# Nanobody substitutions against a Bacillaceae NUDIX hydrolase

The target was a NUDIX hydrolase from Bacillaceae.

Target sequence: MVAGATVLCINERKELLLQYRSDADIWGLPGGVMEYGESLEETAARELHEETGLLAGELQFIRILSGPEECHTYPNGDQIFGVTVVYLARRIMGTPKVTGESRELRYFSLDDLPSPLVTKARRIINELSPGSI

Starting nanobody, numbered sequentially: QVQLQESGGGLEQPGGSLRLSCATSGVLSSFNAIGWYRQAPGKQRELVATFGRRDRTVYADFVEGRFTISRDNAKNTVYLQMNGLRPEDTAVYYCHAYKYDYVLRPFDNYWGQGTQVTVSS

All structures and binding effects described here were computed, and none was measured.

## Step 1: Arg53Ser

Arg53Ser in CDR2 weakened the modelled interaction, leaving the starting design as the template. The arginine had formed a salt bridge with target Glu38 and packed against target Arg46. Serine lacks both the charge and the reach, a likely explanation, although the variant could not be placed reliably on the target.

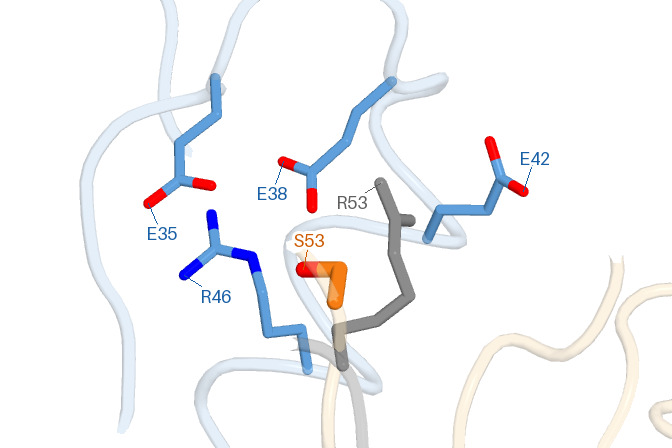
Arg53Ser, with the old side chain in gray, the new one in orange and target Glu35, Glu38, Glu42 and Arg46 in blue. These views use one predicted model apiece and draw its polar contacts as dashes; some don't hold up in repeat predictions, and the text doesn't count them.

## Step 2: Phe51Ser, Arg53Gln, His96Ile

With Phe51Ser and Arg53Gln in CDR2 and His96Ile in CDR3, the nanobody was predicted to bind far more weakly, and its position was uncertain. Glutamine could not reproduce the salt bridge to target Glu38. His96 had rested against target Leu55, while Phe51 had no stable contact, so the loss had several possible sources.

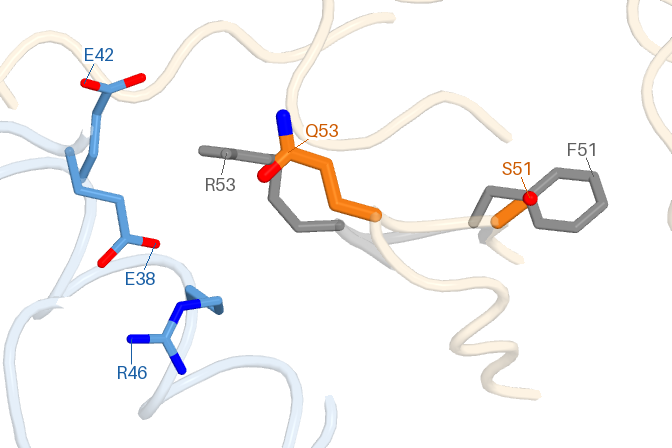
Arg53Gln and Phe51Ser, overlaid on the template's pose near target Glu38, Glu42 and Arg46.

## Step 3: Thr50His, Phe51His, Phe107Arg

Combining Thr50His, Phe51His and Phe107Arg made the modelled interaction much weaker, with no dependable pose. In CDR3, Phe107 had lain against target Glu41, Glu42, Ala45 and Leu59, a partly nonpolar patch that may suit a ring better than a flexible cation. Thr50 had only grazed target His49, but the two CDR2 substitutions could also have contributed.

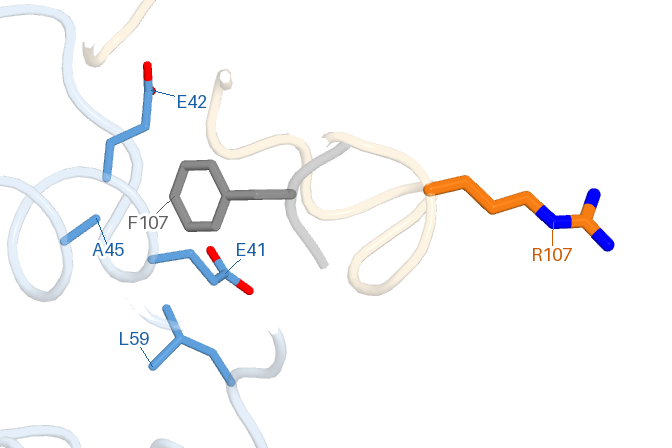
Phe107Arg, overlaid on the template's pose beside target Glu41, Glu42, Ala45 and Leu59.

## Step 4: Tyr98Phe

Tyr98Phe in CDR3 was predicted to bind much more weakly. The tyrosine had packed on target Ala45 and Leu55 and hydrogen-bonded to the backbone of target Ala56. Phenylalanine lacks only the hydroxyl, suggesting that this group helped anchor the template, but the variant's placement was too uncertain to confirm this.

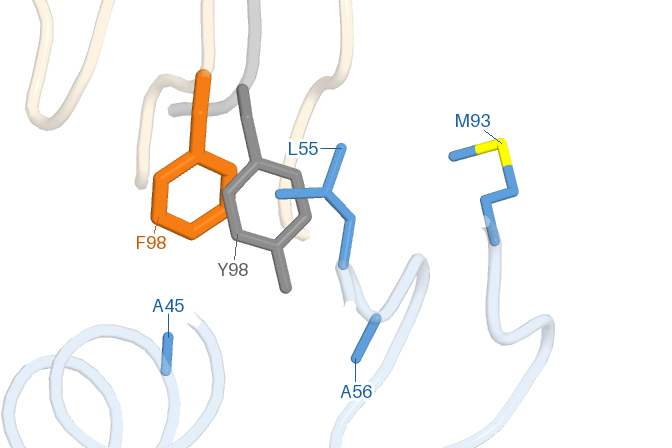
Tyr98Phe near target Ala45, Leu55, Ala56 and Met93.

## Step 5: Asn32Gly, Arg54Gly, Arg56Lys

Predicted binding fell sharply with Asn32Gly, Arg54Gly and Arg56Lys, and no reliable complex emerged. Asn32 in CDR1 had hydrogen-bonded to target Glu42. In CDR2, Arg54 had brushed target Glu35, and Arg56 had formed a salt bridge with target Glu50. Lysine kept the charge with fewer hydrogen-bond donors, and two glycines may have loosened the loops.

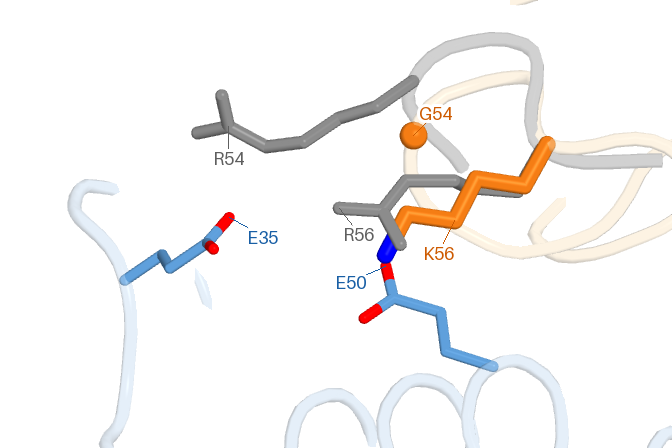
Arg56Lys and Arg54Gly, overlaid on the template's pose near target Glu35 and Glu50.

## Step 6: Gly52Phe, Arg56Tyr, Tyr100Phe

The modelled interaction became far weaker after Gly52Phe, Arg56Tyr and Tyr100Phe, and the pose was unresolved. These substitutions added bulk at a CDR2 position with no steady contact, removed the charge paired with target Glu50, and took the hydroxyl from a CDR3 ring lying on target Glu41 and Glu42. Their effects could not be separated.

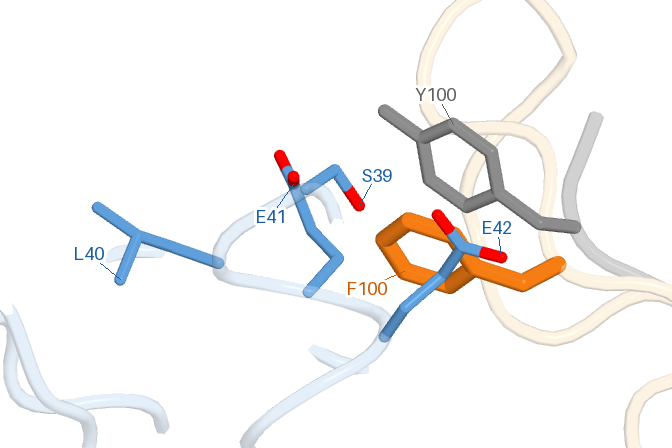
Tyr100Phe, overlaid on the template's pose beside target Ser39, Leu40, Glu41 and Glu42.

## Step 7: Tyr100Thr

Tyr100Thr alone greatly weakened the modelled interaction. The tyrosine had covered target Glu41 and Glu42, helical residues whose aliphatic stems offer a surface for packing. Threonine was probably too short to do the same, though the variant gave no trustworthy pose.

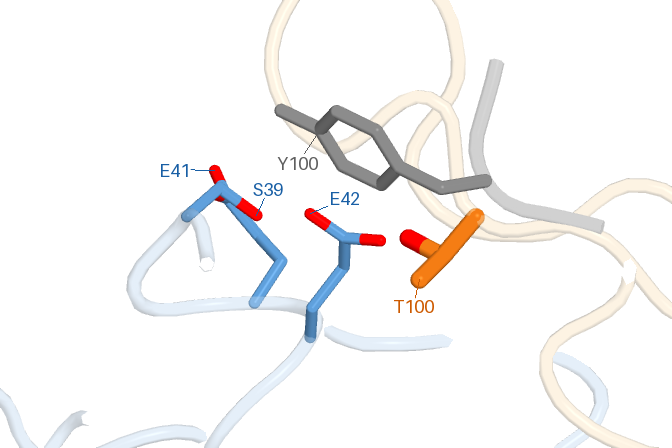
Tyr100Thr, overlaid on the template's pose near target Ser39, Glu41 and Glu42.

## Step 8: Asn32His, Thr50Leu, Tyr98Phe

A variant carrying Asn32His, Thr50Leu and Tyr98Phe was predicted to bind far more weakly and could not be positioned with confidence. It altered the residues that had hydrogen-bonded to target Glu42 and Ala56. Tyr98Phe had caused a large loss by itself, and the accompanying substitutions did not rescue it.

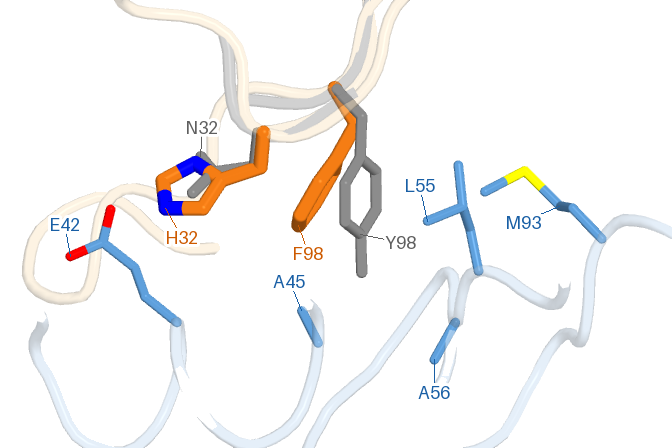
Tyr98Phe and Asn32His, overlaid on the template's pose near target Glu42, Ala45, Leu55 and Ala56.

## Step 9: Val58His, Tyr100Gln, Phe107Arg

Together, Val58His, Tyr100Gln and Phe107Arg left the modelled interaction much weaker and the pose uncertain. Both CDR3 rings that had packed on target Glu41 and Glu42 were gone. Polar and positive replacements evidently did not suffice on this acidic surface, although the CDR2 substitution confounded the comparison.

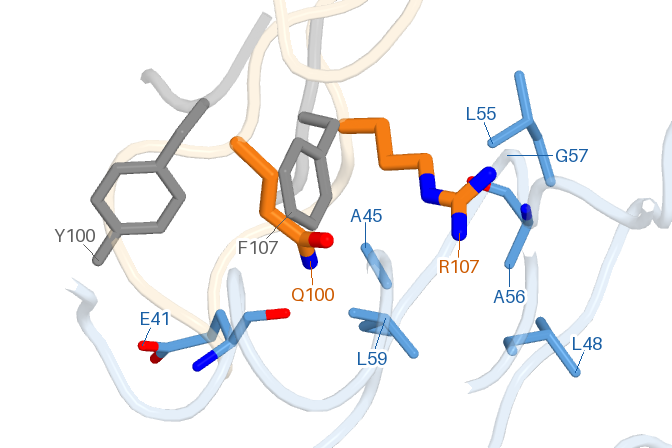
Phe107Arg and Tyr100Gln, overlaid on the template's pose near target Glu41, Ala45, Leu55 and Leu59.

## Step 10: Val58His

On its own, Val58His in CDR2 was also predicted to bind much more weakly. The valine had no steady target contact and the variant had no reliable pose, so the contacts did not explain the result. This substitution alone might have accounted for the loss in step 9.

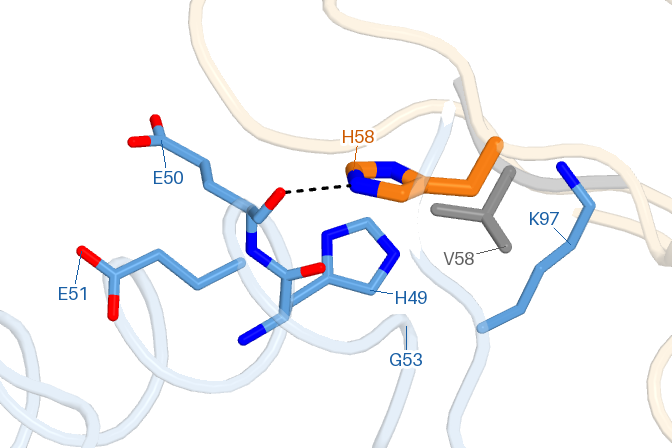
Val58His near target His49, Glu50, Glu51, Gly53 and Lys97.

## Step 11: Pro106Val

Pro106Val in CDR3 made the modelled interaction far stronger, and the variant became the template. Proline had only skimmed target Gly57, whereas valine packed on Glu58 in the same target strand. Valine favors an extended backbone and restores the amide hydrogen that proline lacks, which may have helped the loop settle along that strand. Packing between binder Asn109 and target Met93 was lost.

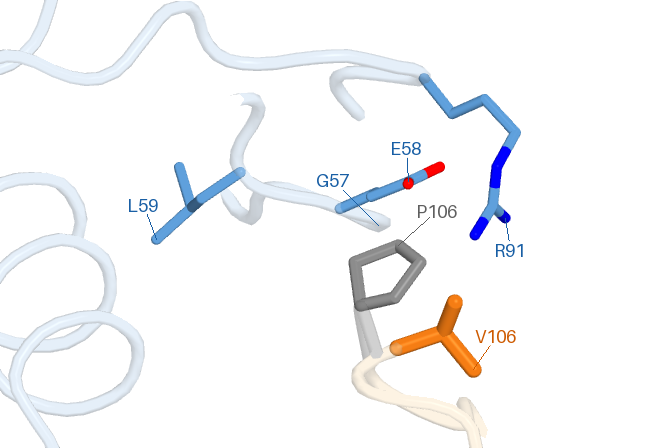
Pro106Val beside target Gly57, Glu58, Leu59 and Arg91.

## Step 12: Tyr102Ala

The nanobody was predicted to bind more weakly with Tyr102Ala in CDR3. In the new template, the tyrosine both packed on and hydrogen-bonded to target Glu42, while alanine made no lasting contact. Packing gained by binder Thr50 on target His49 and binder His96 on target Leu55 apparently did not compensate.

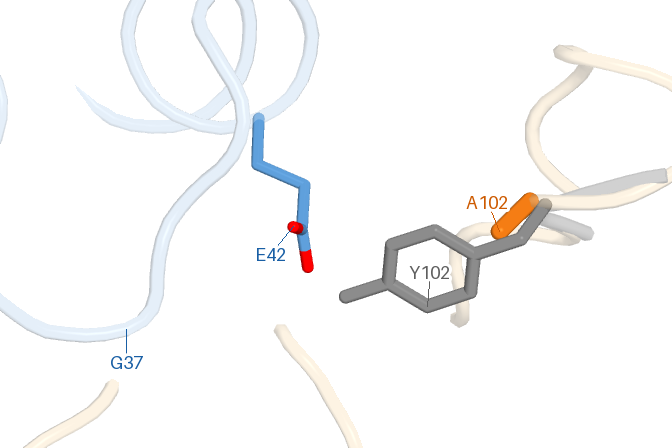
Tyr102Ala near target Gly37 and Glu42.

## Step 13: Arg54Gly

Arg54Gly left the modelled interaction essentially unchanged and was not retained. The arginine had only brushed target Glu35 and Tyr36, and glycine made no steady contact. Binder Arg53 gained packing and a salt bridge with Glu35 but approached the like-charged target Arg46, while binder Val58 lost its packing on target Glu50. These shifts may have cancelled.

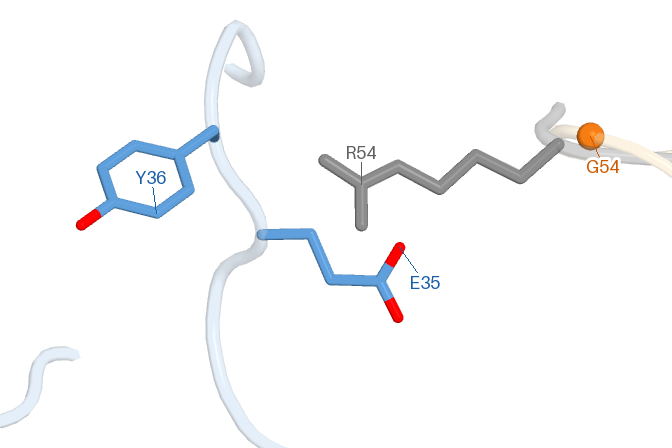
Arg54Gly near target Glu35 and Tyr36.

## Step 14: Arg56Lys, Tyr102Phe, Asn109Tyr

A much weaker modelled interaction followed Arg56Lys, Tyr102Phe and Asn109Tyr. Arg56 had bridged target Glu35 and Glu50, despite lying near target Arg46, whereas lysine paired only with Glu50. Phe102 kept the packing on target Glu42 but lost the hydrogen bond. Tyr109 gained packing and a hydrogen bond to the backbone of target Ala56. The lost polar contacts plausibly outweighed this gain, though no substitution was isolated.

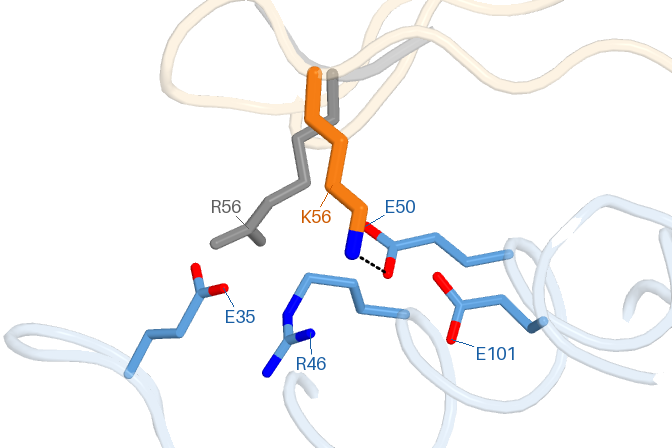
Arg56Lys among target Glu35, Arg46, Glu50 and Glu101.

## Step 15: Val103Ser, Leu104Ser, Asn109His

With Val103Ser, Leu104Ser and Asn109His in CDR3, the nanobody was predicted to bind more tightly, and this variant became the template. Asn109 had grazed target Leu55 and Met93; histidine packed on both and hydrogen-bonded to the backbone of target Ala56. Positions 103 and 104 had no steady contact before or after, so His109 was a plausible but unproven source of the gain.

Framework Tyr37 left target Met93 to pack on target Leu55 and hydrogen-bond to target His49 and the Gly53 backbone. Binder Thr50 lost its hydrogen bond to His49, and binder His96 its packing on Met93. The same rearrangement had occurred in step 14, so it did not guarantee improvement.

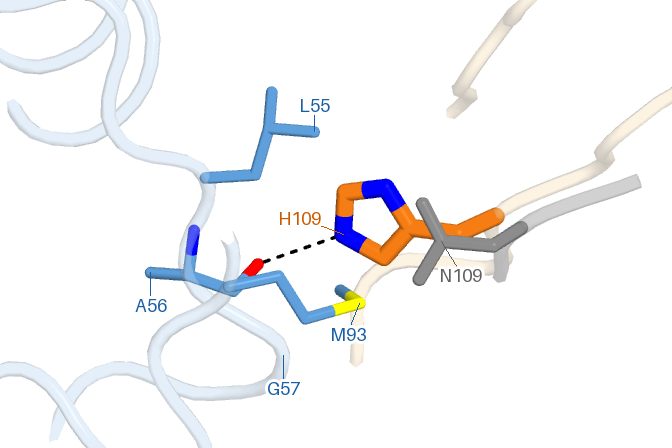
Asn109His beside target Leu55, Ala56, Gly57 and Met93.

## Step 16: Tyr102Arg

Predicted binding stayed about the same with Tyr102Arg, and the template was kept. Arginine exchanged the tyrosine's packing and hydrogen bond at target Glu42 for a salt bridge, and added a hydrogen bond to the backbone of target Gly37. Given the loss with alanine, this position seemed to need a long hydrogen-bond donor, aromatic or otherwise.

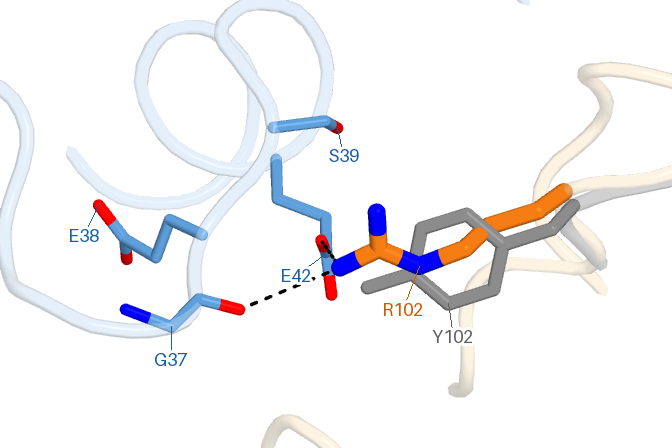
Tyr102Arg near target Gly37, Glu38, Ser39 and Glu42.

## Step 17: Arg54Lys

Arg54Lys made no appreciable difference to the modelled interaction and was not carried forward. Arginine had made only a glancing contact with target Tyr36, and lysine made no stable one. As with glycine, the result suggested that this side chain contributed little.

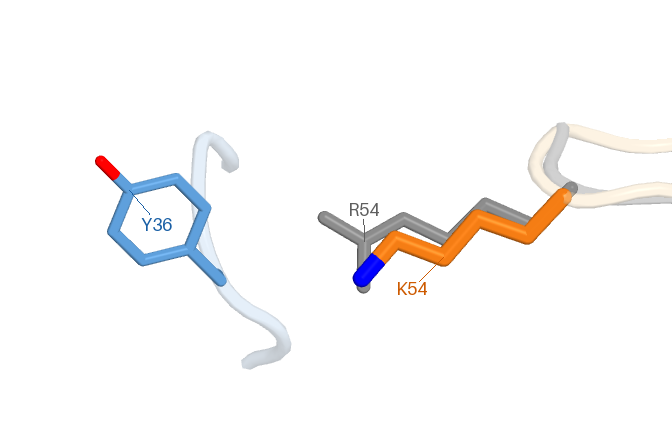
Arg54Lys near target Tyr36.

## Step 18: His96Leu, Tyr98Asp, Val106Met

The CDR3 substitutions His96Leu, Tyr98Asp and Val106Met weakened the modelled interaction greatly. The pose shifted, and position 96 moved from target Leu55 to Met93. Tyr98, which now packed on target His49 and Leu55, gave way to an aspartate touching only Leu55, while Met106 stayed on target Glu58. Binder Asn32 and Tyr37 lost their hydrogen bonds to the target. A small anion beside leucine probably fitted poorly, but the cause was not isolated.

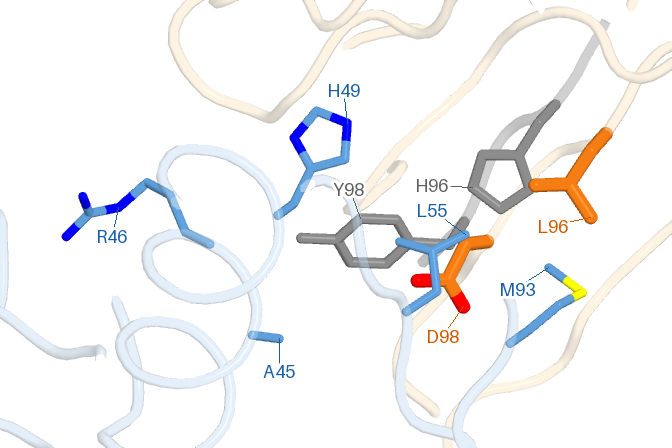
Tyr98Asp and His96Leu near target Ala45, His49, Leu55 and Met93.

## Final design and the preferences of the target

The best design came from step 15 and carried Val103Ser, Leu104Ser, Pro106Val and Asn109His. It had a confidently modelled interface and was predicted to bind far more tightly than the starting nanobody.

Final sequence: QVQLQESGGGLEQPGGSLRLSCATSGVLSSFNAIGWYRQAPGKQRELVATFGRRDRTVYADFVEGRFTISRDNAKNTVYLQMNGLRPEDTAVYYCHAYKYDYSSRVFDHYWGQGTQVTVSS

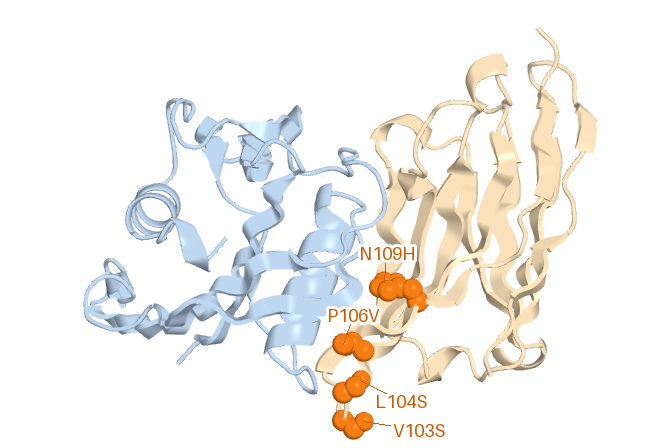
The final complex, with the target in pale blue, the binder in pale orange and the substituted side chains as orange spheres.

The predictions favored aromatic CDR3 side chains along the target helix, with binder Tyr98 on His49 and neighboring Leu55, and binder Tyr100 and Phe107 on Glu41 and Glu42. Valine was preferred to proline at binder position 106, and in the final model the adjacent Phe107 formed a backbone hydrogen bond with target Gly57. Binder His96, His109, Tyr37 and Trp111 gathered around target Leu55, while framework residues 45, 46, 61 and 62 met the target loop spanning Thr95 to Gly100.

The acidic surface appeared to suit well-placed donors: binder Asn32 and a tyrosine or arginine at 102 for target Glu42, binder Arg56 for target Glu35 and Glu50, and binder Arg105 for target Glu41. Several of these preferences rested only on contacts or combined substitutions, and binder position 54 was tolerant. Single substitutions, in the templates where they were tried, argued against shortening binder residues 53, 100 or 102, removing the Tyr98 hydroxyl, or placing histidine at 58.